Changing a minibinder against a SecDF P1 head subdomain

The target was a SecDF P1 head subdomain-containing protein from Bacteroidales.

Target sequence: MKRIRISIIACLILGACSSVHRVNGWYPVTDEPDNRIEGKAIVTTEDFDIATLDTVFYPDMAVIEGRLKADKLQKWADATESRIGKRIGFVFKDSVIMSPTINCRIESGSFTINSEDRNLILEIYNSLNNSSE

Starting binder: EIKELLKELEEIVKKYGGPESEEALDKFKSLAKYSNKFHKYFFKKAIKELKEIDSPEEAYKILKEALELILFNINQQ

Predicted starting complex, target first:
């Protein structure tokens, strides 16, 4: 009885993990060189309140300036505080786009998503606007 | 160039700020030696926004957000 129930639970857990595509969002990631996603999203793109595109001050790259919804500020502040000296990564379509090291507790809920791949940043930006309609 | 931006920021903070804004300014000064184009951008943006408001509470929010974004990008090119 107990061994059968444990095996069923383990199979369901493994099956769910292997069949789940990651939602886009900010995740904990490992240190260099691996940059591997570690665990669940800290916040998802559904938690974004504002995202604006800036191509004027960054001629060599596009930058998304983002801010989280008010009800996610505490979660983000606590997560960034607990990860000081560690990295987070923005995940888009299962890829880590950027992975900054956290250097302070972030209470404003503000972040940037930036890359020299302008087309990728534009694709991300368009995805954020389409999902918020 | 950073020195001129810091002087301008200091004058604005003395005009509108309180103890928390002055503490944030001290952190900006300590970060000035790590100048790159992201840091200059956030300094310039903060100064522009501070010129558009007259509230100590809004001034602190602008400074805090700019400081957090600089630190968020401190290791990026």
């Amino acid at each position: 009885m107990k061994r059968i129930r444990i095996s069923i639970i383990a199979c369901l857990i493994l099956g769910a993990c292997s069949s789940v595509h990651r939602v886009n969002g900010w995740y904990p990631v490992t240190d260099e060189p691996d940059n591997r996603i570690e665990g669940k999203a800290i916040v998802t793109t559904e938690d974004f309140d504002i995202a604006t595109l800036d191509t004027v001050f960054y001629p060599d790259m596009a930058v998304i300036e983002g801010r989280l919804k008010a009800d996610k500020l505490q979660k983000w502040a606590d997560a960034t505080e607990s990860r000081i000296g560690k990295r987070i990564g923005f995940v888009f379509k299962d890829s880590v786009i950027m992975s900054p090291t956290i250097n302070c507790r972030i209470e404003s809920g503000s972040f940037t998503i930036n890359s020299e791949d302008r087309n990728l940043i534009l694709e991300i930006y368009n995805s954020l606007n389409n999902s918020s309609e | 160039e950073i020195k001129e931006l810091l002087k301008e920021l200091e004058e604005i903070v003395k005009k509108y700020g309180g103890p928390e804004s002055e503490e944030a300014l001290d952190k900006f000064k300590s970060l000035a030696k790590y100048s790159n184009k992201f840091h200059k951008y956030f300094f310039k943006k903060a100064i522009k926004e501070l010129k558009e408001i007259d509230s100590p509470e809004e001034a602190y929010k602008i400074l805090k957000e700019a400081l957090e974004l600089i630190l968020f990008n401190i290791n990026q090119q």

Nothing was measured in a lab: every structure and outcome here was computed.

1. Under p.Tyr41Arg/p.Leu71Tyr/p.Asn73Phe, predicted binding was worse, so the start remained the running best. On binder helix 3, Arg41 replaced tyrosine's hydrogen bonds to target Asp54 and Glu65 with salt bridges. On helix 4, position 71 lost its backbone hydrogen bond to target Asn103, and Phe73 could only pack where asparagine had bonded to target Thr112 and Asn114. Those losses may have outweighed the charge pairing.

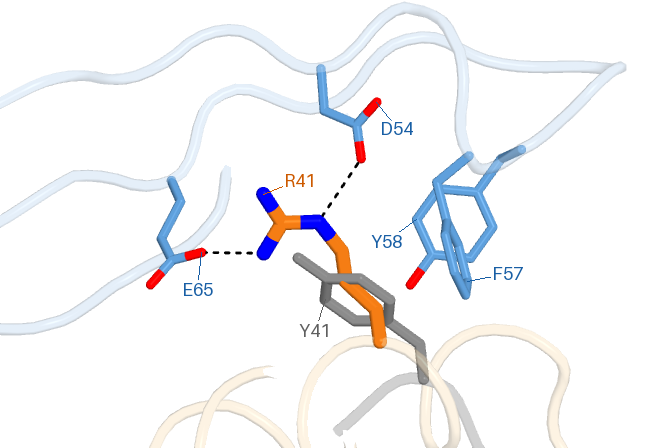
Position 41 with p.Tyr41Arg near target Asp54, Phe57, Tyr58 and Glu65, with the old side chain gray, the new orange and target residues blue. Here and below, any dashes link polar atoms that lie close in one sampled model; the discussion ignores those that don't recur across predictions.

2. With p.Phe38Leu/p.Glu65Lys/p.Glu68Leu, the modelled complex seemed more loosely bound. The binder's Glu65 had paired with target Arg67 and hydrogen-bonded to Ser110, while its Glu68 had bonded to the target's Glu107–Ser108 backbone. Neither lysine nor leucine can accept such bonds through its side chain. The smaller Leu38 also lost target Met61.

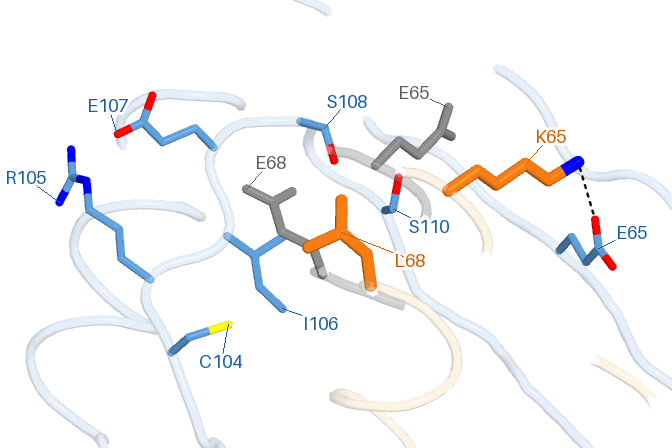
Changes p.Glu65Lys/p.Glu68Leu near target Glu65, Ile106, Glu107, Ser108 and Ser110.

3. Following p.Ser21Ile/p.Asp26Lys/p.Ile74Leu, the binder was predicted to bind more tightly, and it became the running best. Positions 21 and 26, on helix 2, made no lasting target contact, and loop position 74 only grazed target Asn103, before and after. Binder Lys37 gained a backbone hydrogen bond to target Tyr58, but the changed residues' own contacts did not explain the improvement.

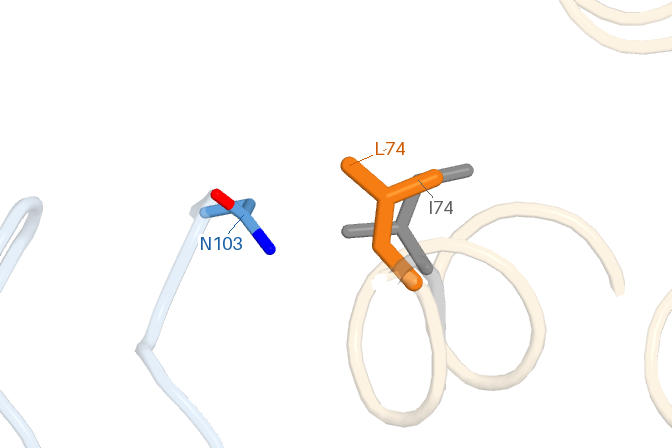
Change p.Ile74Leu beside target Asn103.

4. In the p.Lys37Glu/p.Glu65Ala/p.Asn73Arg variant, the binder's predicted hold was far weaker. The complex could not be modelled reliably, so the new contacts were unknown. The original residues had spanned the site, with Lys37 against target Tyr58 and Met61, Glu65 bonded to target Arg67 and Ser110, and Asn73 bonded to target Thr112.

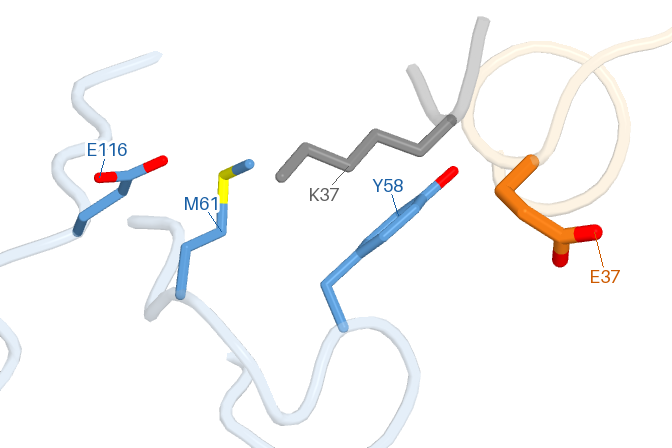
Change p.Lys37Glu near target Tyr58, Met61 and Glu116.

5. Under p.Lys45Ile/p.Leu71Phe/p.Phe72His, computed binding was far worse. Binder Phe72 had nestled among target Trp26, Ile88, Pro100, Ile102, Ile106, Phe111 and Thr112. The smaller, more polar histidine kept only Trp26, Pro100 and Ile106, probably filling this greasy pocket poorly. Ile45 also gave up a salt bridge to target Glu65, whereas Phe71 preserved leucine's contacts.

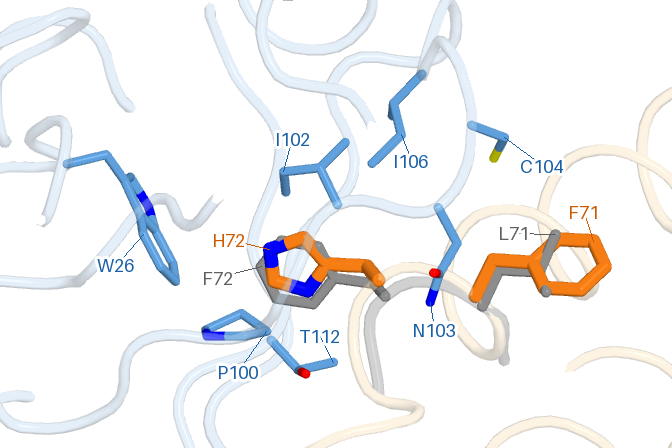
Changes p.Leu71Phe/p.Phe72His near target Trp26, Pro100, Ile102, Asn103, Cys104 and Ile106.

6. With p.Lys40Val/p.Tyr41Phe/p.Phe72Tyr, the predicted complex seemed much more loosely bound. Removing the hydroxyl at binder position 41 erased the hydrogen bonds to target Asp54 and Glu65. Adding one at 72 cost contact with target Ile88, Ile102 and Thr112, suggesting that the pocket disfavored a polar tip. Position 40 lost only a glancing touch on target Tyr58.

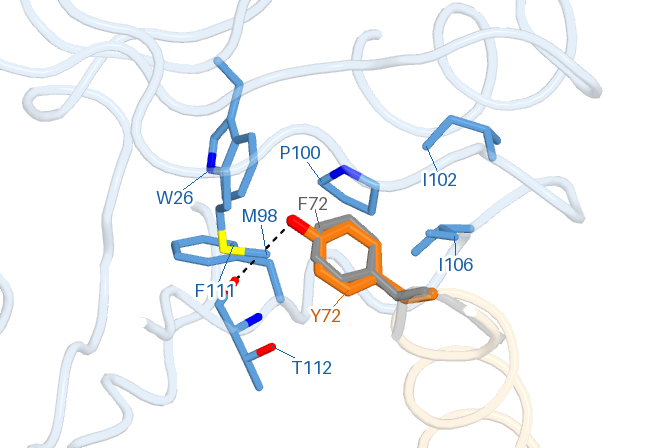
Change p.Phe72Tyr among target Trp26, Pro100, Ile102, Ile106, Phe111 and Thr112.

7. Following p.Lys45Arg/p.Asn73Tyr, the binder was expected to bind far less tightly. Arg45 kept the salt bridge to target Glu65. Tyr73 still bonded to target Thr112 and also reached Met98 and Pro100, but its neighbor Phe72 lost target Ile88 and Phe111. A bulky ring at 73 may therefore have won surface contacts by unseating the phenylalanine.

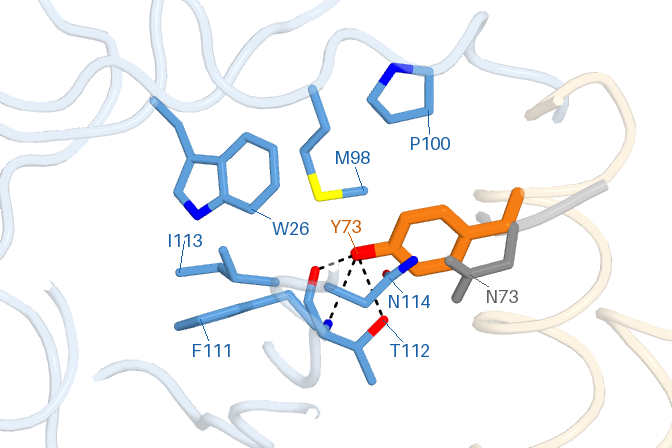
Change p.Asn73Tyr near target Met98, Pro100, Phe111, Thr112 and Asn114.

8. In the p.Tyr41Ser/p.Phe42Thr/p.Asn73Leu variant, the modelled hold was much weaker. Ser41, despite its size, still hydrogen-bonded to target Asp54 and Glu65. However, Thr42 lost phenylalanine's packing against target Thr112, and Leu73 touched that threonine without bonding to it. Weakening this strand contact from both helices may have been the problem.

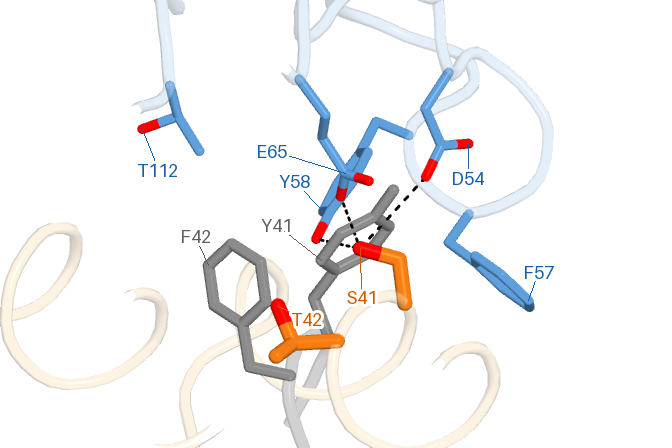
Changes p.Tyr41Ser/p.Phe42Thr near target Asp54, Phe57, Tyr58, Glu65 and Thr112.

9. Under p.Phe38Tyr/p.Lys45Leu/p.Phe72His, predicted binding was far worse, with no trustworthy placement of the binder. Position 38, previously against target Met61 and Asn114, gained a hydroxyl. As in round 5, the charge facing target Glu65 disappeared while histidine replaced the pocket phenylalanine, so these effects could not be separated.

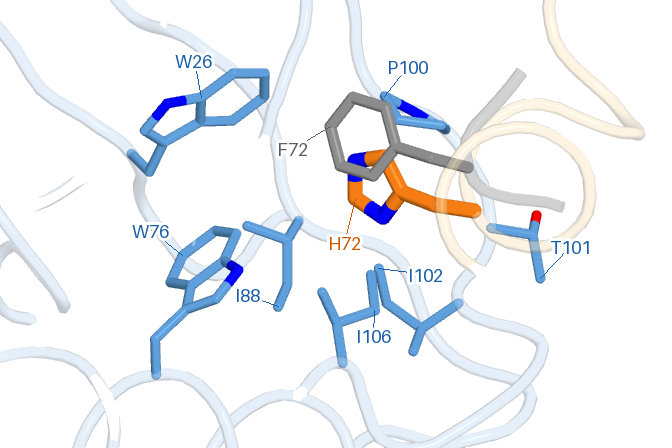
Change p.Phe72His near target Trp26, Ile88, Pro100, Ile102 and Ile106.

10. With p.Glu49Lys/p.Glu52Lys, the computed complex seemed more tightly bound, and this became the running best. Neither helix 3 position touched the target consistently, before or after, and binder Lys44 lost its packing on target Phe57. The contacts thus offered no explanation, although added positive charge might have suited the target's acidic Asp54 and Glu65 at a distance.

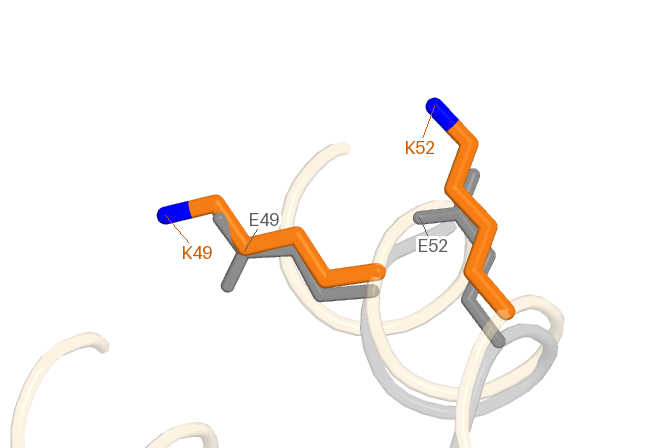
Changes p.Glu49Lys/p.Glu52Lys, with no target residue close enough to draw.

11. Following p.Glu68Lys/p.Phe72Tyr/p.Gln76Leu, the binder was predicted to bind much less tightly, and its position on the target became uncertain. Lysine removed the carboxylate that had bonded to the target's Glu107–Ser108 loop, and tyrosine again added a hydroxyl to the pocket residue. Both seemed likelier causes than replacing Gln76, which had only skimmed the target.

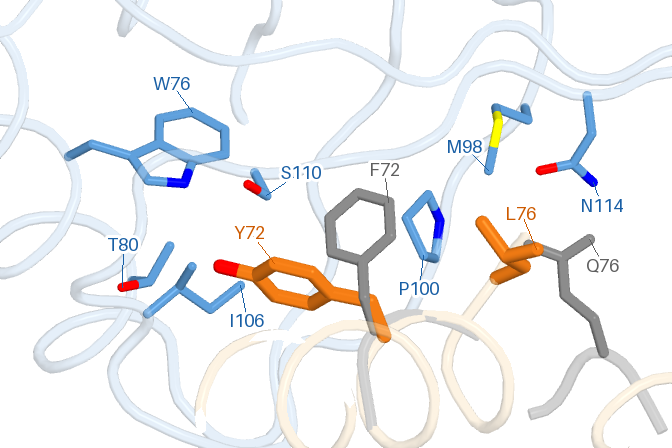
Changes p.Phe72Tyr/p.Gln76Leu, overlaid on the earlier design's pose, near target Met98, Pro100, Ile106 and Asn114.

12. In the p.Ala32Ser/p.Leu67Lys/p.Asn75Asp variant, the predicted hold was essentially unchanged, and the running best stayed. Positions 32 and 67 had no persistent target contact. In the binder's tail, Asp75 turned a faint touch into a hydrogen bond with target Thr101. Elsewhere, binder Tyr41 lost its bond to target Asp54 and helix 3 packing shifted, so gains and losses may have cancelled.

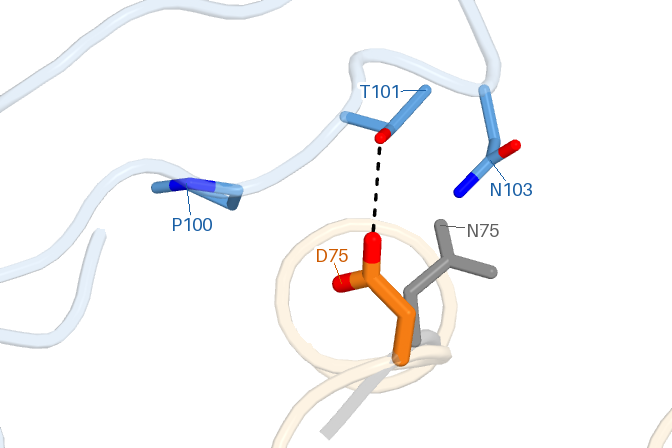
Change p.Asn75Asp near target Pro100, Thr101 and Asn103.

13. Under p.Tyr34Lys/p.Leu67Lys/p.Asn75Asp, modelled binding was better, and all three changes entered the running best. Asp75 again bonded to target Thr101, while binder Lys44 and Gln76 picked up target Phe57 and Met61, respectively. This variant differed from round 12 only in having Lys34 and retaining Ala32. That pointed to helix 2, perhaps acting through charge or folding, since neither position steadily touched the target.

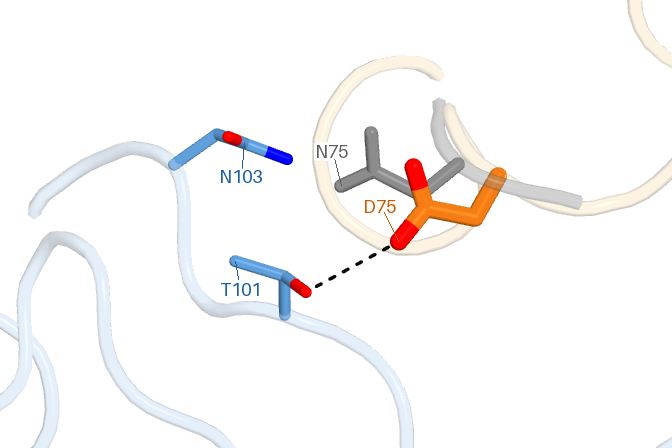
Change p.Asn75Asp beside target Thr101 and Asn103.

14. With p.Lys64Arg/p.Glu65Asp/p.Phe72Leu, the predicted complex seemed far more loosely bound. These conservative swaps each shed contacts along helix 4. Arg64 lost the salt bridge to target Glu107, the shorter Asp65 missed target Ser110, and Leu72 no longer reached target Trp26, Ile88 or Ile102. Keeping charge or greasiness was apparently insufficient without the matching shape.

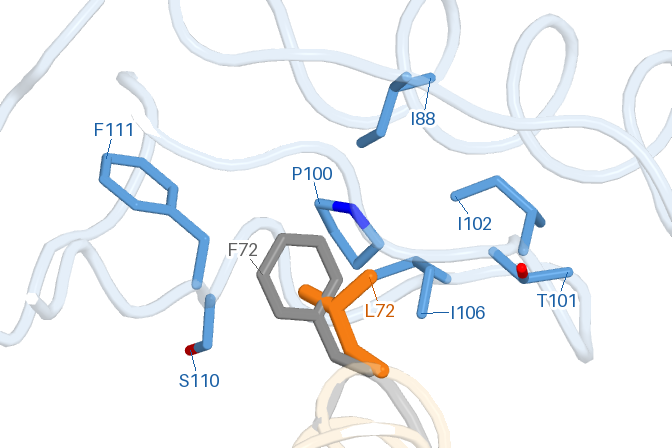
Change p.Phe72Leu among target Ile88, Pro100, Ile102, Ile106 and Phe111.

15. Following p.Phe38Leu/p.Glu65Asn/p.Leu69Phe, the binder was expected to bind far less tightly. Phe38 had rested on target Tyr58, Met61, Val63 and Asn114, a patch that leucine scarcely reached. Asn65 bonded to target Arg67 instead of Ser110. Phe69 kept target Ser110 and Phe111 and added Glu65 and Thr112, but its bulk may have shifted helix 4, where Lys64 lost its salt bridge to target Glu107.

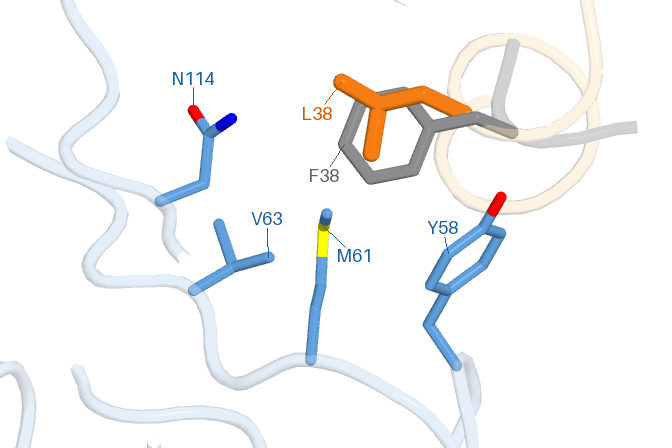
Change p.Phe38Leu near target Tyr58, Met61, Val63 and Asn114.

16. In the p.Glu65Ser/p.Glu68Asp/p.Gln77Lys variant, the computed hold was much weaker. Ser65 kept the hydrogen bond to target Ser110 but lost its packing there and on Ser108. Asp68 still bonded to target Ser108 but missed the Glu107 backbone. Position 77 stayed clear of the target, so the glutamates' lost reach was the likelier cause.

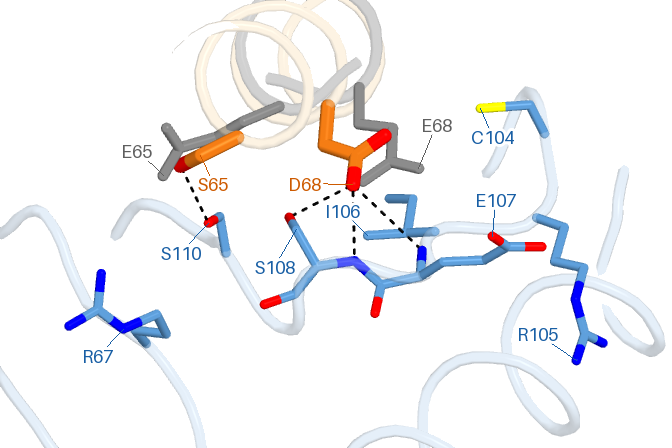
Changes p.Glu65Ser/p.Glu68Asp near target Arg67, Ile106, Glu107, Ser108 and Ser110.

The best design overall came from round 13 and carried the changes from rounds 3 and 10 too. Its interface was confidently modelled, and its predicted binding was far better than the start's.

Final binder: EIKELLKELEEIVKKYGGPEIEEALKKFKSLAKKSNKFHKYFFKKAIKKLKKIDSPEEAYKILKEAKELILFNLDQQ

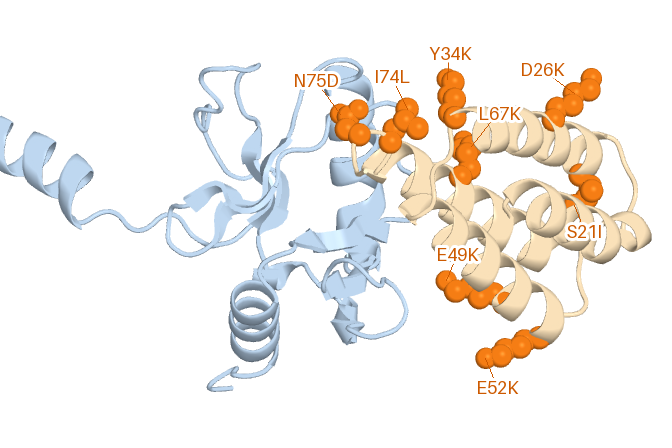
The whole final complex, with the target pale blue, the binder pale orange and side chains differing from the start as orange spheres.

So what did this target want? Because changes came in groups, each preference was an inference. On binder helix 4, the predictions favored Phe72 in the hydrophobic pocket around target Trp26, Ile88 and Phe111, flanked by Leu69, Leu71 and a compact, hydrogen-bonding Asn73. They favored long glutamates at 65 and 68 to reach the target's Glu107–Ser110 stretch, and Lys64 opposite its Glu107. On helix 3, they favored aromatics at 38, 41 and 42 against target Met61, Phe57 and Thr112, respectively, with Lys45 facing target Asp54 and Glu65.

They argued against polar or smaller residues at 72, bulkier or nonpolar ones at 73, and shortening or neutralizing either glutamate. Every predicted gain left the core intact and added lysine away from the direct contacts.